Designing an antibody Fv against a core-binding domain protein

The target was a bacterial core-binding (CB) domain-containing protein.

Target sequence: MSALLRTKFTNHMTLRGFSPKTKEAYIGTVARLAGYFHKSPDRLSNDQIQAYLLHLINERKLAWSSVNVVFSGLRCFYSNVLKWDKTLFHIPPRSGQKKLPKLLSLEQVHRKLKATAYKKIN

Starting Fv, numbered sequentially along each chain: VH: QVQLKESGPGLVQPSQTLSLTCTVSGFSLTDHAVNWVRQATGRGLEWMGGVAPGGQKHYNSALKSRLTITRDTSKSQVFLKMHSLQSEDTATYYCARTEFDVDTEVFYMDAWGQGTTVTVSS VL: DIQMTQSPASLSASLGETVTIECRASEDIDNDLAWYQQKPGKSPQLLIYNADKLHTGVPSRFSGSGSGTQYSLKINSLQSEDVASYFCQHSDYDSTTFGGGTKLELK

A model of the two together, with the target as the first chain:
């Protein structure tokens, strides 16, 4: 993320009274998201952020508490720094949770959609 | 152990399409980017393009009009297609894993294939 | 696009000497710079990332320095296995640029 966005995010979290450990974790979360897509975080869509969270669950197999830290950091950044009116990405609730279904990656979804369209035409 | 290996034709004719495959092992294509870099004999390294862990593709602007990079994450393969070959496309073609350091937010190529030599002869 | 200029293009040095290779960026790159070694007939190998951070397994006689637009790779006490071409590299989210390279030979 740009030096400007990192500074805005750090300042926001300082004004919220976040611990140094929480600030480091949330900055790292946004950096990892940007590295996953090789795109500045302000150029990512809700669908891309959702695909990243699914990747953490399905492929990296992170525990719910770890995914919730990522989710919380991303909501904090997009709502408060980028001023999104509404974030549309989600994770499952902790209490009473079932195993999340294995969801297809964005690339796998695109490939399956192409295959289905091809078969339907033919 | 991290490995990358390029494969494809060694000799092609002008105006034909080059097709190369990079087969990787020891890491997931959903965790690390892969980039293509070429080197003409006795010359420097030229970045051609790559694909991010999340599937986003990036191209050298000088090559973008005739270059396509794709991947199959389930087969651990990255593909390069380049149309309208000319004699100056004679080079050794490398694929390389690109790492992203979260703390410094820098990109670097920490593992390289052995390279495959492509000669474009008239 | 950011351009990377390496100097010198070629260099001859004796065993045990200290050599320095320069890399200049067309604009401030904030230490987003890596160095690669390519031995004759071999693939490139990472030496240094983030201007001054040694990659795992790289001998400590290699060091990097610089800031802004000007960066250097230094090889202390040159060894015969250091005969290679050296490349600097800058990357951002969308693109990667290599310097033109420096060919190091023994006298």

None of these binders was made or tested, and all structures and binding effects were computed predictions.

1. The first candidate combined VH H58Y and VH F100W. VH H58 had hydrogen-bonded to the backbone of target H38, while VH F100 lay against target A31 and G35. The pair was predicted to outperform the starting design and became the baseline. VH Y58 traded the hydrogen bond for packing against target H38, and VL Y93 gained a backbone hydrogen bond to that same histidine. VH W100 stayed over target G35 and bonded to the backbone of target A31. Small helix residues leave room for a flat ring to approach the backbone, which may have suited tryptophan, but neither substitution could be credited alone.

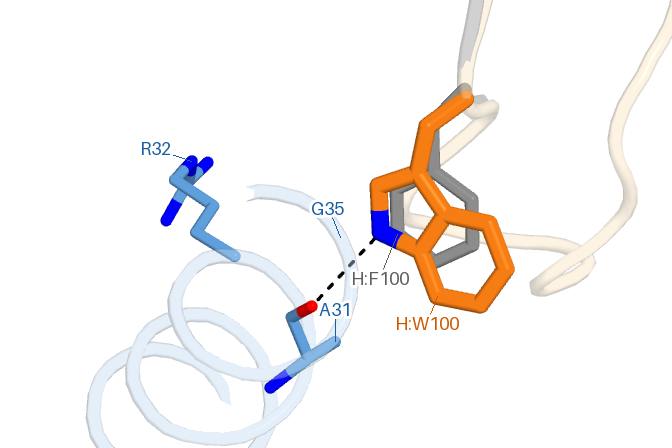
VH F100W is shown near target A31, R32 and G35, with the old side chain gray, the new one orange and target residues blue. Here and below, any dashes link polar atoms that lie close in one sampled model; the text follows the consensus of the predictions, so the two can differ.

2. Next came VH V102R and VH D103R in CDR-H3. The valine had rested against target R32, and the aspartate had grazed target R6. After these substitutions, the Fv was expected to bind far more loosely, and the baseline stood. VH R102 placed its positive charge beside target R32, while VH R103 found no lasting partner. Repulsion from this arginine-bearing surface was the likely cause.

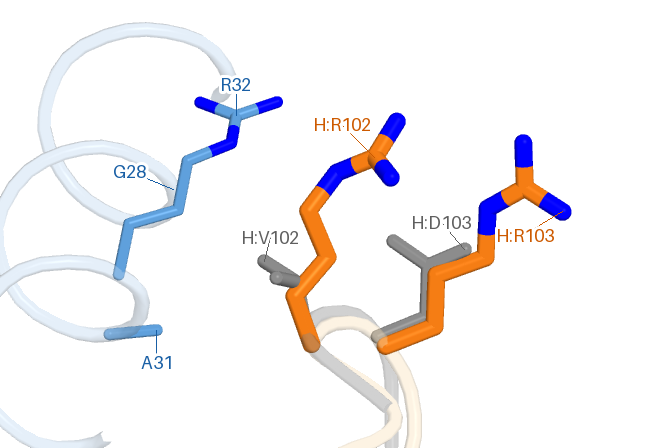
VH V102R and D103R are shown with target G28, A31 and R32.

3. VL Y93T and VL D94E altered CDR-L3. The tyrosine had touched target A34, H38, K39 and S40, hydrogen-bonded to the backbone of target M1, and made a backbone hydrogen bond to target H38. The aspartate had only brushed target H38. This variant was modelled as a much weaker binder than the baseline and was dropped. It could not be placed reliably on the target, plausibly because threonine was too short to replace the tyrosine's broad contacts, although the glutamate may have contributed.

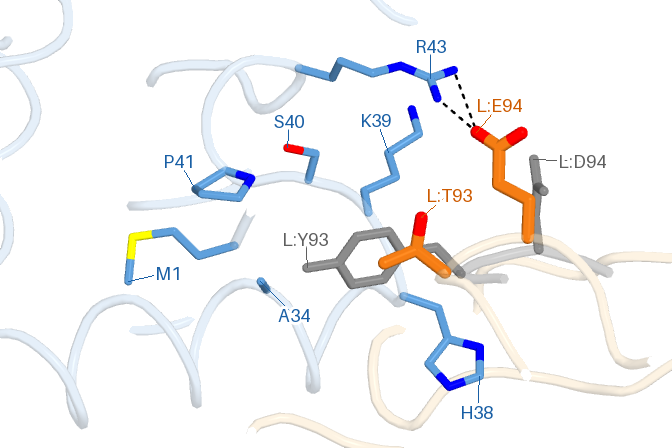
VL Y93T and D94E are shown with target M1, A34, H38, K39, S40 and R43.

4. This candidate carried VH G54A in CDR-H2 and VH T98V in CDR-H3. The glycine had shared a backbone-to-backbone hydrogen bond with target Y36, and the threonine had made no consistent contact. Predicted affinity improved over the baseline, and both substitutions were kept. VH A54 preserved the bond and set its methyl group against target Y36 and F37. VH V98 just reached target H38, against which VH A33 now also settled. Added nonpolar contact with these rings probably helped, though the share of each substitution was unknown.

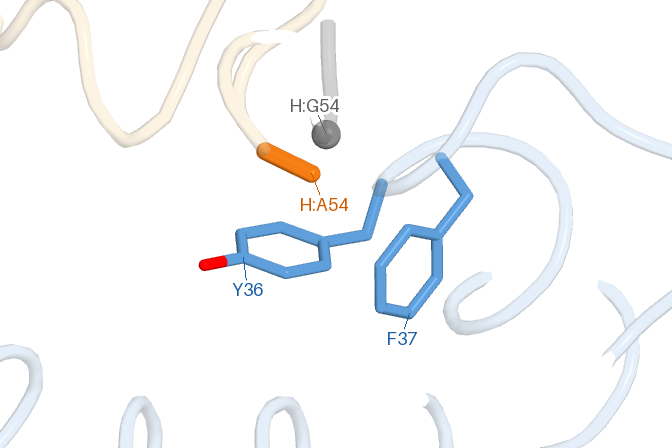
VH G54A is shown with target Y36 and F37.

5. VH A54V was paired with VL Y93Q. The alanine had touched target Y36 and F37, and the tyrosine had spanned target M1, A34 and H38 through S40. Predicted binding was greatly diminished, so the baseline remained. No trustworthy bound arrangement emerged. A second large loss involving VL Y93 suggested that its ring mattered, but the branched valine might also have fitted poorly.

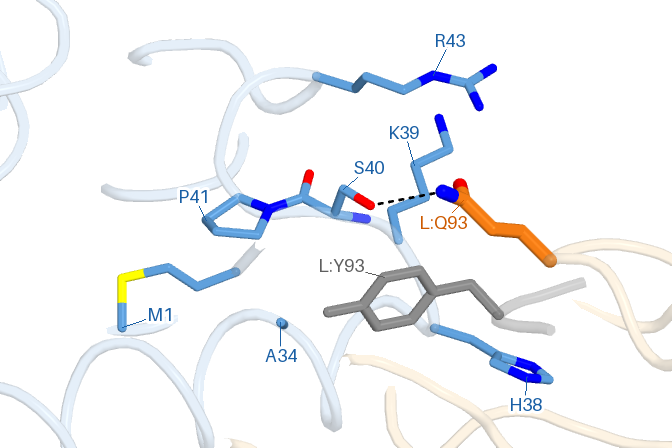
VL Y93Q is shown with target M1, A34, H38, K39 and S40.

6. VH A52S and VH Y108F changed a CDR-H2 alanine that touched target H38 and a CDR-H3 tyrosine with no regular target partner. The computed outcome was essentially flat for binding, and neither was adopted. VH S52 kept the contact and added a hydrogen bond to the backbone of target Y36, while VH F108 stayed out of contact. The new bond may only have repaid the cost of stripping water from the serine hydroxyl.

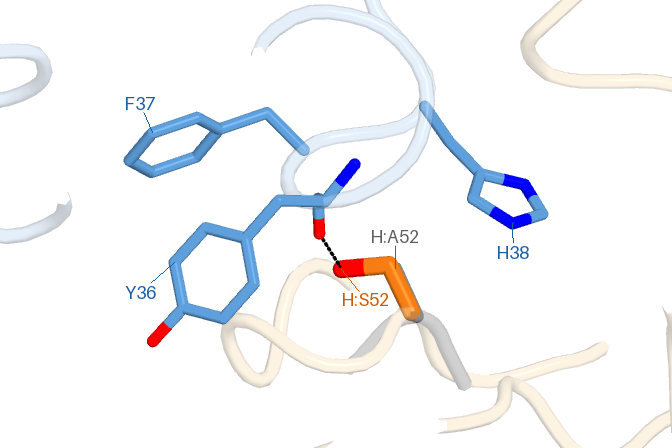
VH A52S is shown with target Y36, F37 and H38.

7. VH A33Q in CDR-H1 came with VH Y108H. The alanine had sat against target H38, whereas the tyrosine had not engaged the target. The pair was predicted to underperform the baseline by a wide margin and was discarded. Its placement was too uncertain to define contacts. Glutamine may have crowded target H38, or the new histidine may have disturbed CDR-H3 from within the Fv.

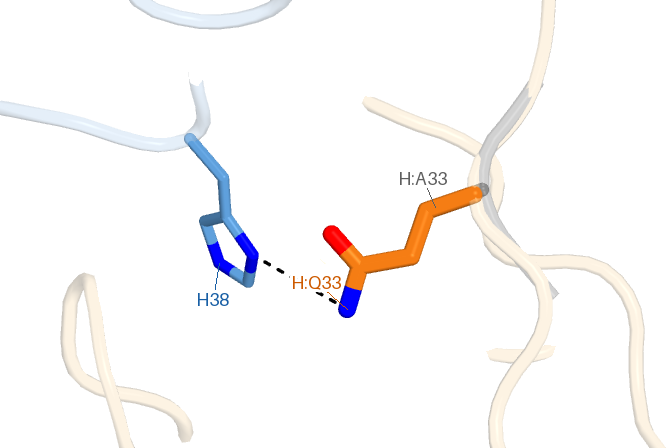
VH A33Q is shown with target H38.

8. VH W100Y and VH F107Y exchanged two CDR-H3 aromatics. The tryptophan had bonded to the backbone of target A31 and covered target G35, and the phenylalanine had leaned on target H38. After the exchange, the Fv was expected to bind more loosely, and the baseline was retained. VH Y100 kept both interactions and added packing against target A31, while VH Y107 still met target H38. These contacts did not explain the loss, though a poorly accommodated hydroxyl at VH 107 was one possibility.

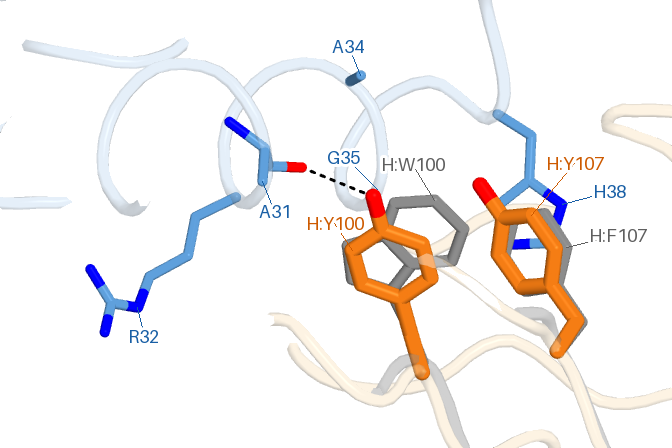
VH W100Y and F107Y are shown with target A31, R32, A34, G35 and H38.

9. VH W100V and VL Y93I replaced two rings with branched aliphatic side chains. The tryptophan had engaged target A31 and G35, and the tyrosine target M1, A34 and H38 through S40. This variant was predicted to be a far weaker binder than the baseline and was set aside. It yielded no dependable binding geometry. Hydrophobicity alone apparently could not replace the flat surface and hydrogen bonding at one or both positions.

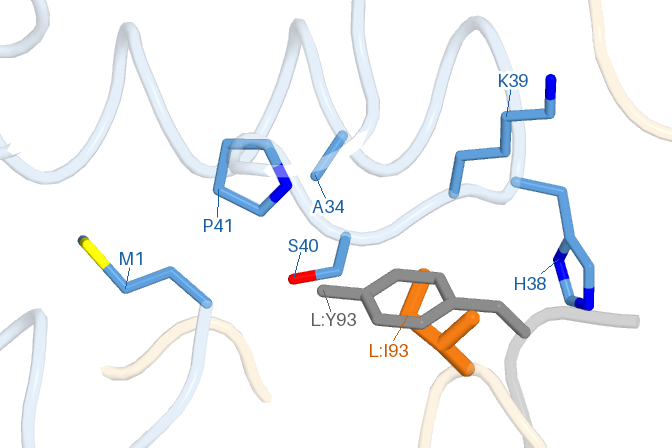
VL Y93I is shown with target M1, A34, H38, K39, S40 and P41.

10. VH Q56D in CDR-H2 accompanied the reversion VH W100F. The glutamine had skimmed target F37, and the tryptophan had bonded to target A31 and covered target G35. Predicted affinity stayed near that of the baseline, which was kept. VH D56 formed a salt bridge with target K39, while VH F100 lay on target A31 and G35 without the hydrogen bond. VH A52 gained contact with target F37, and VH F107 with target G35. The gains may have offset the lost bond, or each change may have mattered little.

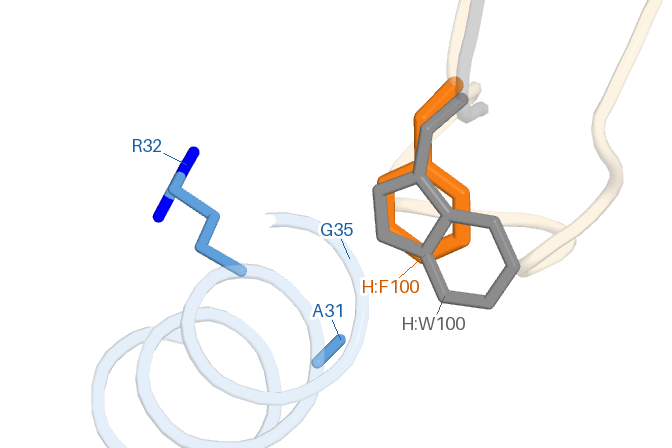
VH W100F is shown with target A31, R32 and G35.

11. This candidate joined VH G26L in CDR-H1 to VH Y58T. The glycine had lacked a stable target contact, and the tyrosine had pressed against target H38. Modelled binding was diminished, and neither substitution was carried forward. Neither new side chain held on to the target, and VH A33 lost target H38, although VL D94 gained a salt bridge with target R43. Reduced packing around the histidine probably outweighed that charge pair.

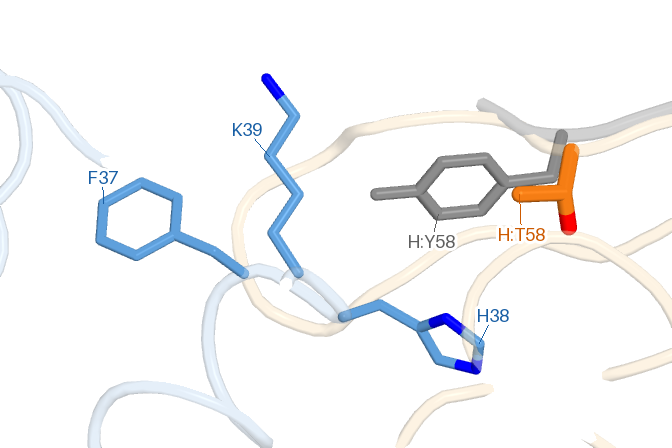
VH Y58T is shown with target F37, H38 and K39.

12. VH A54L was tried with VH D103Y. The alanine had contacted target Y36 and F37, and the aspartate had lightly touched target R6. The computed outcome was negative for binding, leaving the baseline in place. VH L54 kept the alanine's interactions and reached target Y52 and H55, while VH Y103 remained marginal. Other gains included a hydrogen bond from VH D31 to target Y36. However, VH A33 and A52 both lost target H38, and VH T30 lost target E59, suggesting that the loops had shifted at the expense of more useful contacts.

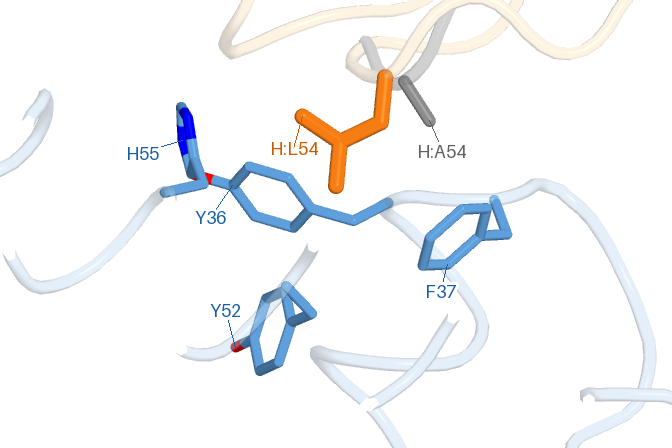
VH A54L is shown with target Y36, F37, Y52 and H55.

13. VH A54E and VH W100H changed the alanine beside target Y36 and F37 and the tryptophan over target A31 and G35. The pair was predicted to underperform the baseline and was not kept. Both new residues preserved the hydrogen bonds to the target backbone. Despite some added packing elsewhere, VH T30 lost target E59, VH A33 lost target H38, and VH D103 came close to the similarly charged target E24. Those changes, or the cost of placing a carboxylate against aromatic rings, could have accounted for the decline.

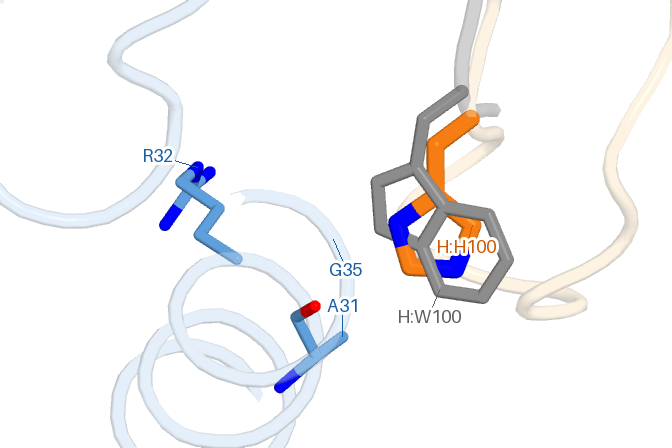
VH W100H is shown with target A31, R32 and G35.

14. VH Q56N was combined with VH W100Y. The glutamine had made only glancing contact with target F37, and the tryptophan had bonded to target A31 and covered target G35. After these substitutions, the Fv was expected to bind more tightly, and it became the baseline. VH N56 lay against target F37 and hydrogen-bonded to its backbone. VH Y100 kept the bond to target A31 while touching both it and target G35. VH A52 also gained target F37, and VH F107 gained target G35. The shorter amide seemed to fit better than glutamine. Since candidate 8 had also carried VH W100Y, their different outcomes pointed to the partner substitutions.

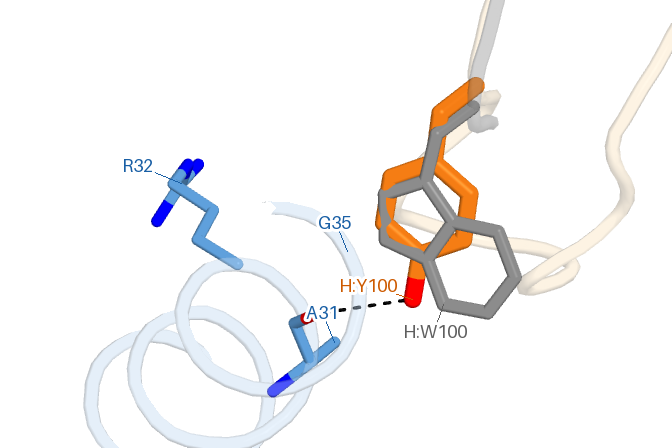
VH W100Y is shown with target A31, R32 and G35.

15. VH P53L and VH A54F enlarged adjacent CDR-H2 residues. The proline had touched target Y36, and the alanine had bonded to that residue's backbone while touching both it and target F37. This variant was predicted to bind about as well as the baseline and was not adopted. The backbone bond passed to VH L53, and VH F54 contacted target Y36, F37 and A51. VH T30 lost target E59 and VH V102 lost target G28, so the extra bulk appeared to redistribute contacts without a net benefit.

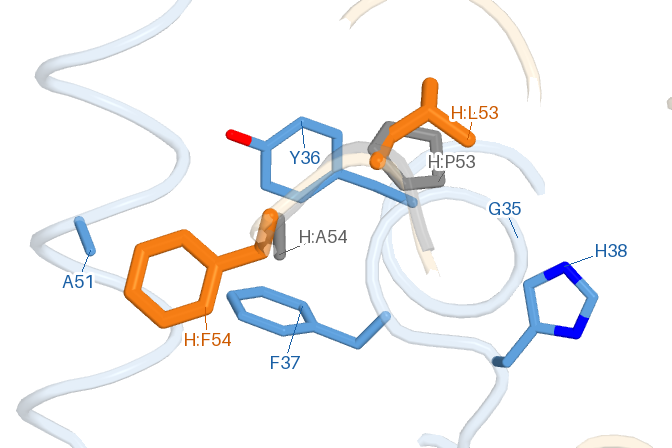
VH P53L and A54F are shown with target G35, Y36, F37, H38 and A51.

The best design overall was candidate 14, which was predicted to bind far better than the start. It carried VH G54A, Q56N, H58Y, T98V and F100Y, with VL unchanged.

Final Fv: VH: QVQLKESGPGLVQPSQTLSLTCTVSGFSLTDHAVNWVRQATGRGLEWMGGVAPAGNKYYNSALKSRLTITRDTSKSQVFLKMHSLQSEDTATYYCARVEYDVDTEVFYMDAWGQGTTVTVSS VL: DIQMTQSPASLSASLGETVTIECRASEDIDNDLAWYQQKPGKSPQLLIYNADKLHTGVPSRFSGSGSGTQYSLKINSLQSEDVASYFCQHSDYDSTTFGGGTKLELK

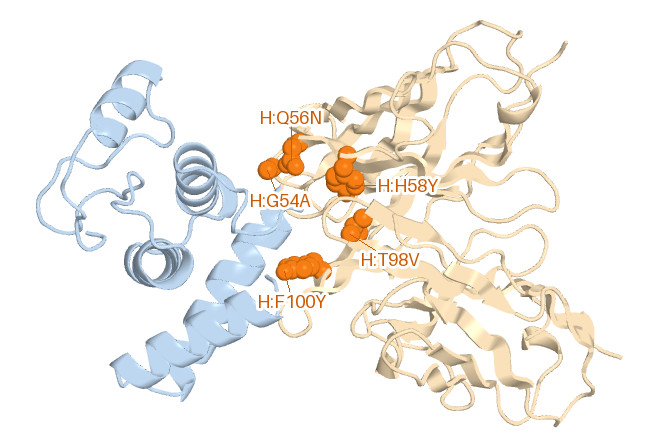
The final complex is shown with the target pale blue, the binder pale orange and side chains that differ from the start as orange spheres.

The predictions favored a binder that surrounded target H38 with aromatic rings at VH Y58, VH F107 and VL Y93, and with small residues at VH 33 and 52. Along target Y36 and F37, they favored alanine at VH 54 and asparagine at VH 56, combining close packing with hydrogen bonds to the target backbone. Over target A31 and G35, they favored a large aromatic at VH 100, where tyrosine, tryptophan and phenylalanine all appeared workable. The best design also kept nonpolar VH V102 against target R32, acidic VH E105 paired with target R6, and VH T30 against target E59.

Because substitutions came in pairs, the warnings about single positions remained inferences. The predictions most strongly disfavored candidates that replaced VL Y93, put arginines at VH 102 and 103, or combined VH A33Q with VH Y108H. Residues larger than alanine at VH 54 came with no predicted gain, and new contacts elsewhere did not rescue candidates that lost packing around target H38.